# Mutations in a nanobody against a Nonomuraea polyketide cyclase family protein

The nanobody covered a largely hydrophobic surface of helices, strands and loops, interspersed with acidic side chains, on the Nonomuraea polyketide cyclase / dehydrase and lipid transport protein. All structures and binding outcomes were computed, not measured in an assay.

Target sequence: MYAYEHALDTTAPAAAVWARYAAVNDWTAWDTGLLQVDLEGPFEVGTEGTMTPAGQHTVRFRIVELVTNELFTDETVVAGMTLRFIHRLTETETGTRVVHRVEITGPGAEQIGPAVTSDVPEAMAALVKLAEES

Starting nanobody: QVQLVESGGGLVQAGDSLRLSCAASGLTFPAYFMGWFRQAPGREREFVASIKRDGTPGYGTDSVKGRFAISRDNAKNTMYLQMNSLKPEDTAVYYCAALRSSYLGRAIFYWGQGTQVTVSS

Residues were numbered sequentially along each chain, without an antibody numbering scheme. Each mutant was made from, and compared with, the running best nanobody.

## Isoleucine in place of Phe33

Phe33, in the binder's CDR1, rested against target Ile112 and Ala115. The mutant was predicted to bind far more weakly. Isoleucine retained only Ala115, suggesting that a short, branched side chain covered this helix less well than a ring.

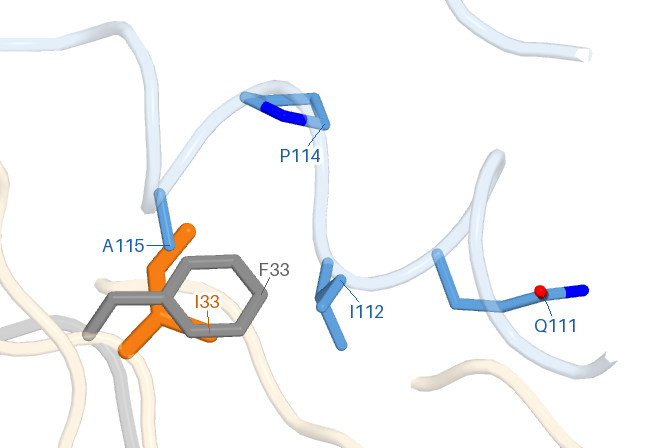
Isoleucine (orange) in place of Phe33 (gray), with target Ile112 and Ala115 (blue). Each close-up shows one of several predicted models, with close polar atoms joined by dashes; the discussion ignores those that don't recur across predictions.

## Tryptophan in place of Phe33, phenylalanine in place of Tyr103 and Leu104

Phe33 touched target Ile112 and Ala115. In CDR3, Tyr103 met target Trp27, Trp30 and Leu127, while Leu104 met Tyr21, Trp27 and His87. The combination was predicted to strengthen binding and became the running best.

Trp33 added a hydrogen bond to the target's Gln111 backbone. Phe103 exchanged target Trp27 for Ala126, and Phe104 additionally reached Arg20 and Leu127. Fuller packing of this aromatic region may have helped, although no mutation could be credited alone.

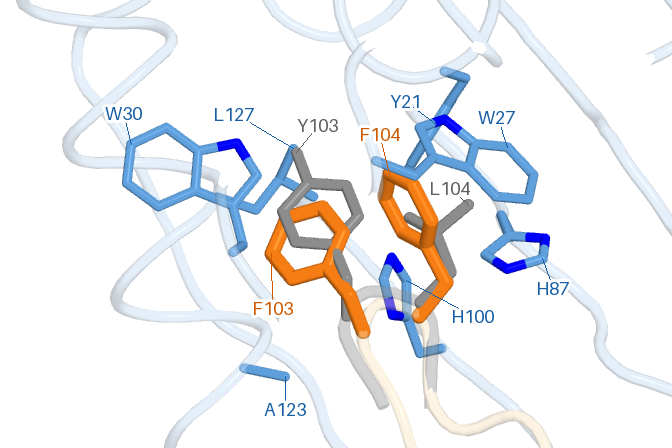
Phenylalanine in place of Tyr103 and Leu104, with target Tyr21, Trp27, Trp30 and Leu127.

## Phenylalanine in place of Ser101

Ser101 lay against target Asp119. The mutation was predicted to impair binding severely. Although the ring also reached target Val116, it was probably too bulky and nonpolar beside the aspartate.

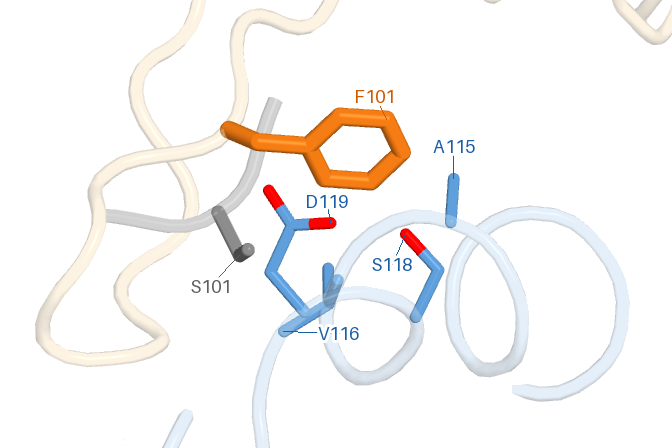
Phenylalanine in place of Ser101, with target Val116 and Asp119.

## Glutamate in place of Ser102

Ser102 grazed target Asp31. This change was expected to reduce affinity. Glutamate brought a second negative charge near Asp31, probably causing repulsion, and binder Phe103 lost contact with target Leu127.

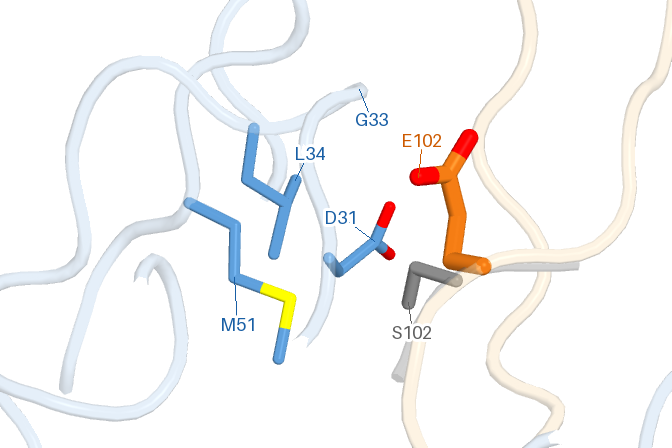
Glutamate in place of Ser102, with target Asp31 and Leu34.

## Tyrosine in place of Trp33 and Arg100, serine in place of Tyr110

Trp33 hydrogen-bonded to target Gln111, Arg100 formed a salt bridge with target Asp31, and Tyr110 covered target Pro53 and Gln56. The mutant was predicted to bind much more weakly. Both tyrosines found packing partners, but the hydrogen bond and salt bridge disappeared, and Ser110 scarcely reached Gln56. Any of these losses could have contributed.

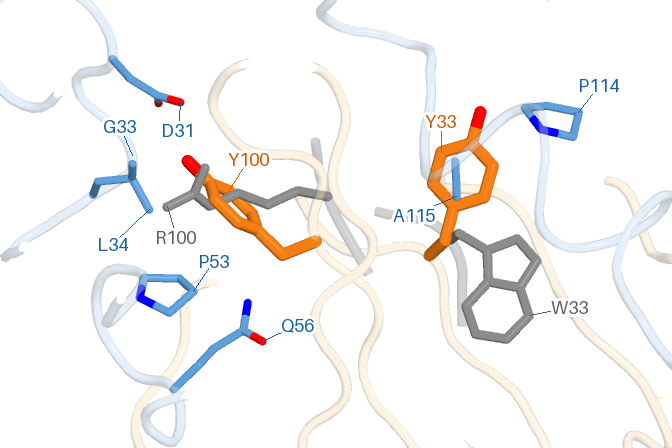
Tyrosine in place of Trp33 and Arg100, with target Asp31, Gly33, Pro114 and Ala115.

## Arginine in place of Ser50, threonine in place of Leu99, glycine in place of Ala107

Ser50, in CDR2, brushed target Gln111. Leu99 contacted target Ile112, Ala115 and Val116, the last shared with binder Ala107. Together the mutations were predicted to be very harmful. Arg50 gained hydrogen bonds to Gln111, but these apparently could not offset the packing lost at positions 99 and 107 and the loss of binder Arg100's salt bridge.

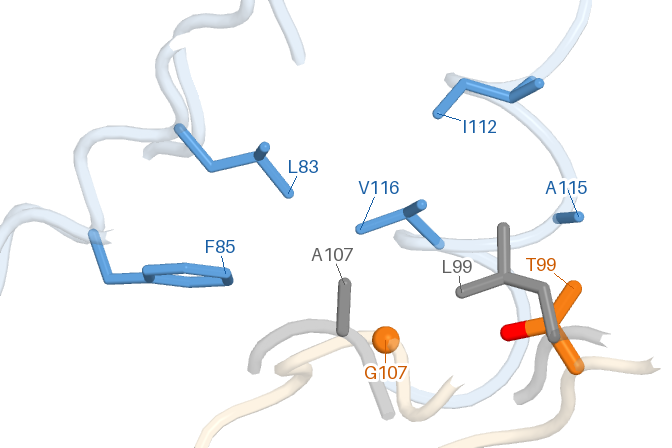
Threonine in place of Leu99 and glycine in place of Ala107, with target Phe85, Ala115 and Val116.

## Leucine in place of Phe104, tryptophan in place of Arg106, phenylalanine in place of Tyr110

Phe104 spanned target Arg20, Tyr21, Trp27 and Leu127. Arg106 paired with target Asp74 and touched Trp27, Met51 and Phe85, while Tyr110 lay on target Pro53 and Gln56. The set was predicted to weaken binding. Phe110 preserved its contacts, so the likelier causes were Leu104 losing Arg20 and Leu127, and Trp106 losing Asp74 and Phe85.

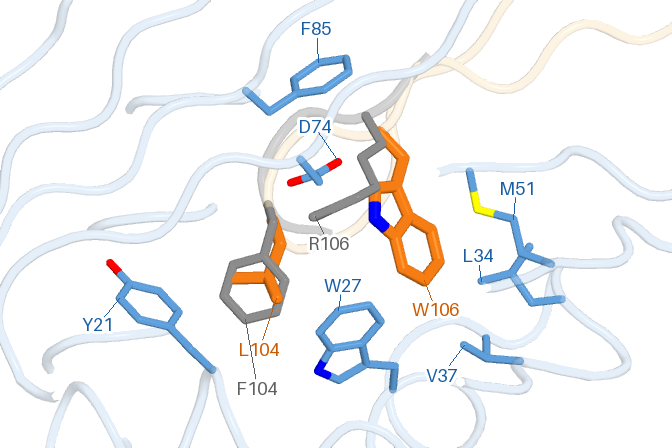
Leucine in place of Phe104 and tryptophan in place of Arg106, with target Tyr21, Trp27 and Asp74.

## Histidine in place of Arg100, tryptophan in place of Phe103, leucine in place of Phe104

Arg100 paired with target Asp31, and both phenylalanines touched target Leu127. The mutations were expected to reduce affinity sharply. Trp103 added target Ala123, but His100 made no salt bridge and Leu104 again missed target Arg20 and Leu127, which plausibly outweighed that gain.

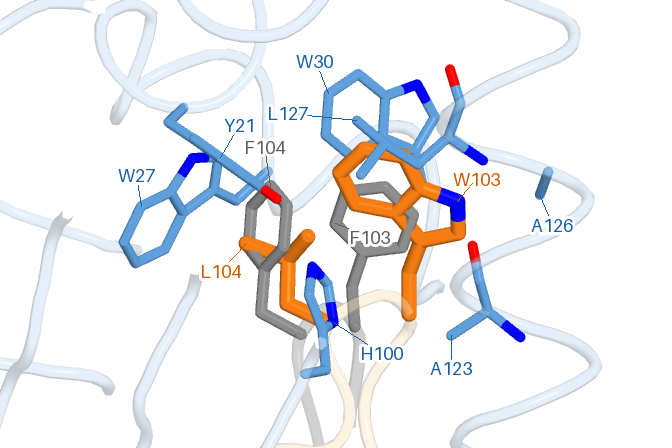
Tryptophan in place of Phe103 and leucine in place of Phe104, with target Trp30, Ala123 and Leu127.

## Isoleucine in place of Phe103, tyrosine in place of Phe104, leucine in place of Phe109

Phe103 and Phe104 shared target Leu127, while Phe109 sat against target Val78 and Ile112. This mutant was predicted to bind far more weakly. Neither Ile103 nor Tyr104 retained Leu127, and Leu109 made only glancing contacts, suggesting poorer filling of both hydrophobic patches.

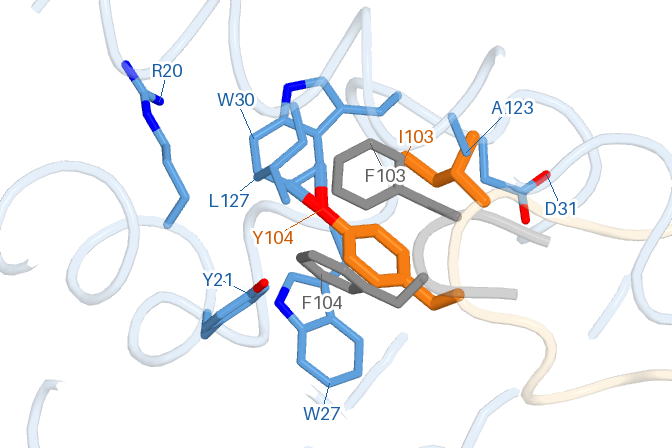
Isoleucine in place of Phe103 and tyrosine in place of Phe104, with target Trp27, Trp30 and Leu127.

## Glycine in place of Ser102

Ser102 had only marginal contact with target Asp31. Removing its side chain was predicted to improve binding, and the mutation was carried forward. Glycine itself touched little, but neighboring Phe103 gained target Trp27, Asp31 and Leu34 while releasing Leu127. Greater backbone freedom may have let the loop settle differently.

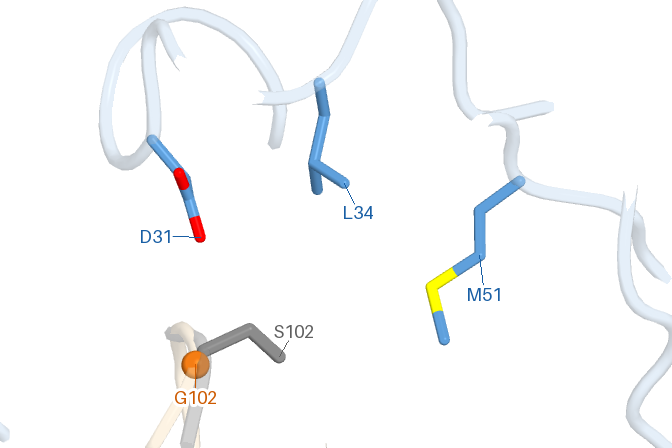
Glycine in place of Ser102, with target Asp31, Leu34 and Met51.

## Histidine in place of Trp33, tryptophan in place of Phe104, valine in place of Gly105

Trp33 hydrogen-bonded to target Gln111, Phe104 nestled among target Tyr21, Trp27 and Trp30, and Gly105 skimmed target Phe85. The combination was predicted to impair binding greatly. His33 lost the hydrogen bond, Trp104 lost both target tryptophans and a backbone bond to target His87, and Val105 added little. Larger residues may have fitted this stretch of CDR3 poorly.

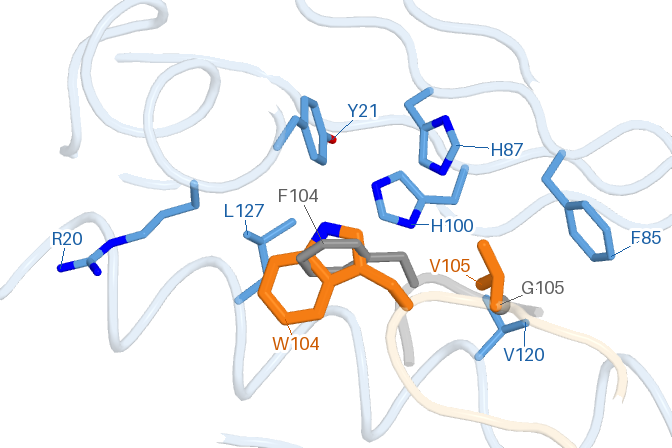
Tryptophan in place of Phe104 and valine in place of Gly105, with target Tyr21, Phe85 and His87.

## Phenylalanine in place of Trp33, glycine in place of Phe104, serine in place of Gly105

Trp33 lay along target Gln111, Ile112 and Ala115, Phe104 occupied the target's aromatic cluster, and Gly105 made only light contacts. These changes were predicted to be strongly harmful. Phe33 still touched the helix, but Gly104 left the cluster, the binder shifted, and its Arg100 salt bridge broke. Losing the ring at position 104 possibly removed an anchor.

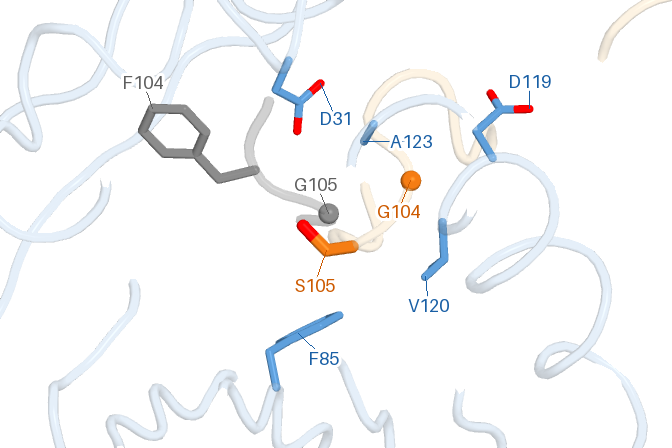
Glycine in place of Phe104 and serine in place of Gly105, with target Asp31 and Phe85 and the old binder laid onto the new pose.

## Asparagine in place of Trp33, valine in place of Arg100, tryptophan in place of Arg106

Trp33 engaged target Gln111, Ile112 and Ala115, and the arginines paired with target Asp31 and Asp74. The mutant was predicted to bind much more weakly. Asn33 hydrogen-bonded to target Ala115 and Ser118, and Trp106 touched target Trp27, Met51 and Phe85. These contacts apparently failed to compensate for losing both salt bridges and much of binder Leu99's packing.

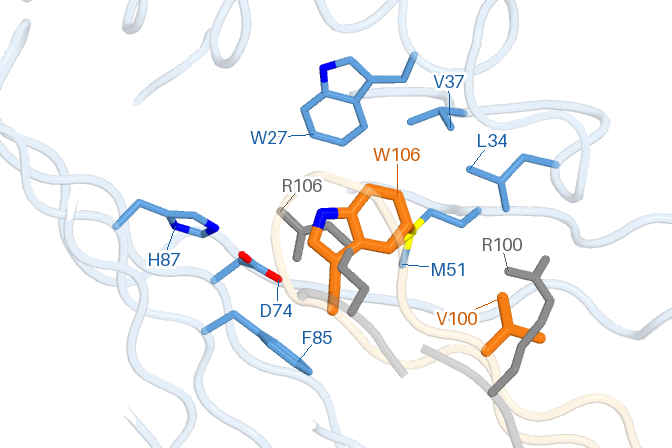
Valine in place of Arg100 and tryptophan in place of Arg106, with target Trp27, Met51 and Asp74.

## Phenylalanine in place of Trp33, isoleucine in place of Leu99, asparagine in place of Arg106

Trp33 and Leu99 shared target Ile112 and Ala115, while Arg106 touched target Trp27 and paired with Asp74. The mutations were expected to enhance affinity, and all three entered the running best.

Phe33 met target Pro114, Ala115 and Ser118, Ile99 preserved leucine's contacts, and Asn106 touched little. Binder Arg53, in CDR2, gained a hydrogen bond to target Ser118 and a salt bridge to Asp119. These gains, or removing a long charged side chain from mostly hydrophobic surroundings, may have offset losing Asp74.

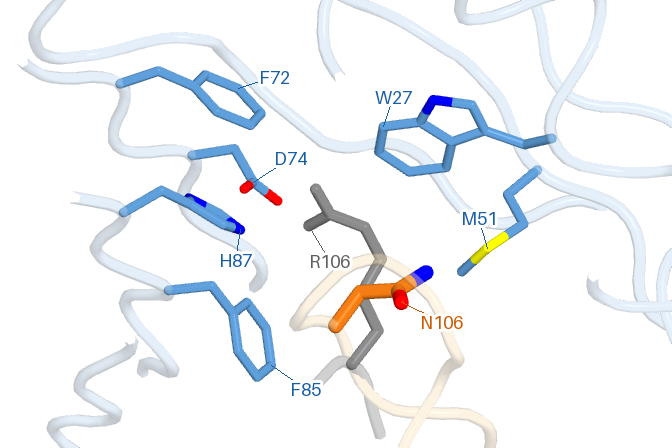
Asparagine in place of Arg106, with target Trp27, Asp74 and Phe85.

## Tyrosine in place of Phe103, leucine in place of Phe104, serine in place of Asn106

Both phenylalanines contacted target Trp30 and Leu127, and Asn106 brushed target Met51. The set was predicted to weaken binding substantially. Ser106 settled against Met51, but neither Tyr103 nor Leu104 reached Leu127, and binder Arg53 lost its salt bridge. This was consistent with a preference for paired phenylalanines, without isolating it.

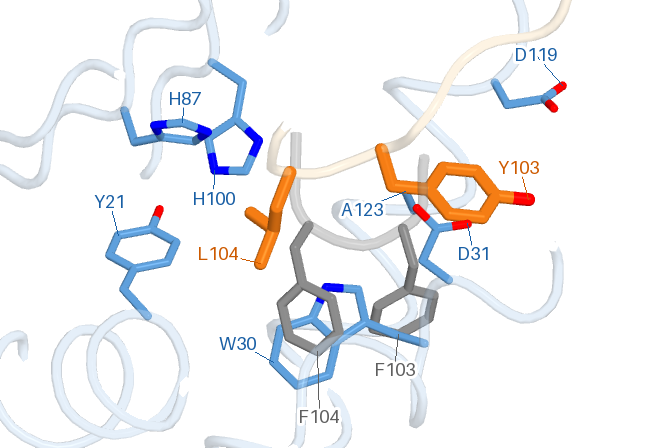
Tyrosine in place of Phe103 and leucine in place of Phe104, with target Tyr21, Trp30 and Asp119.

## Methionine in place of Ile99, phenylalanine in place of Gly105, histidine in place of Phe109

Ile99 touched target Ile112, Ala115 and Val116, Gly105's backbone hydrogen-bonded to target His87, and Phe109 met target Val78, Leu83 and Val116. The combination was predicted to be very harmful. The mutant could not be placed reliably on the target, so contacts offered no explanation.

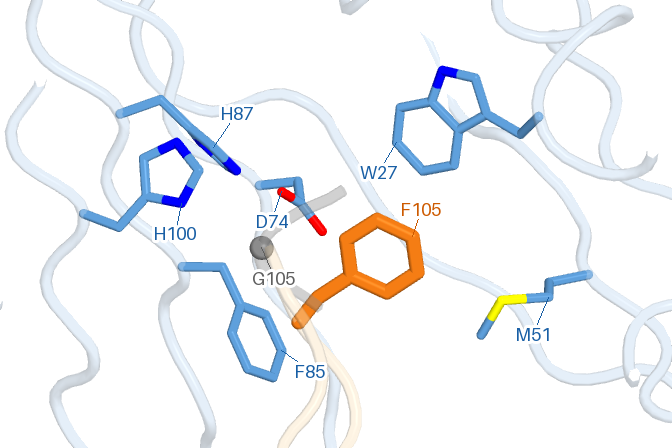
Phenylalanine in place of Gly105, laid onto the earlier design's pose, with target Trp27, Phe85 and His87.

## Phenylalanine in place of Tyr59

Tyr59, in CDR2, just reached target Gln111. The mutation was predicted to be harmless but offered no clear gain and was not kept. Phenylalanine made the same faint contact, suggesting that the hydroxyl mattered little.

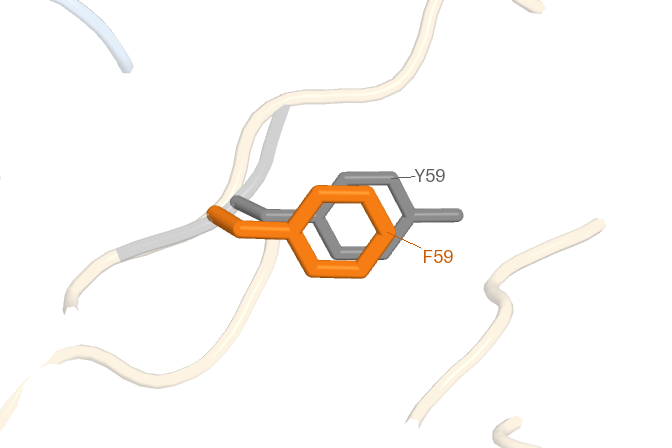
Phenylalanine in place of Tyr59, with no target residue near enough to draw.

## The final design and what the predictions favored

Best design overall: QVQLVESGGGLVQAGDSLRLSCAASGLTFPAYFMGWFRQAPGREREFVASIKRDGTPGYGTDSVKGRFAISRDNAKNTMYLQMNSLKPEDTAVYYCAAIRSGFFGNAIFYWGQGTQVTVSS

This nanobody was predicted to bind far more tightly than the starting one, with a confidently modelled interface. It carried isoleucine in place of Leu99, glycine in place of Ser102, phenylalanine in place of Tyr103 and Leu104, and asparagine in place of Arg106. Position 33 had returned to phenylalanine.

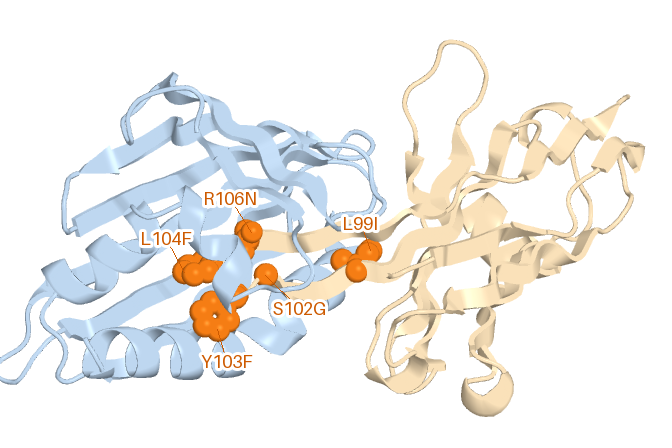
The final complex, with the target pale blue, the binder pale orange and side chains differing from the start as orange spheres.

The predictions favored an interface carried mainly by CDR3, with phenylalanines at binder positions 103 and 104 against target Trp27, Trp30 and Leu127. The better designs covered the helix around target Ala115 with phenylalanine or tryptophan at 33 and leucine or isoleucine at 99, and retained binder Phe109 and Tyr110. Small residues suited positions 101, 102 and 105, while binder Arg100 and Arg53 complemented target Asp31 and Asp119. Position 106 did not need a salt bridge.

Single mutations argued against isoleucine at 33, a bulky ring at 101 and a negative charge at 102. Combined mutations argued, less decisively, against replacing Phe104 or Arg100, enlarging Gly105, or placing tryptophan at 106.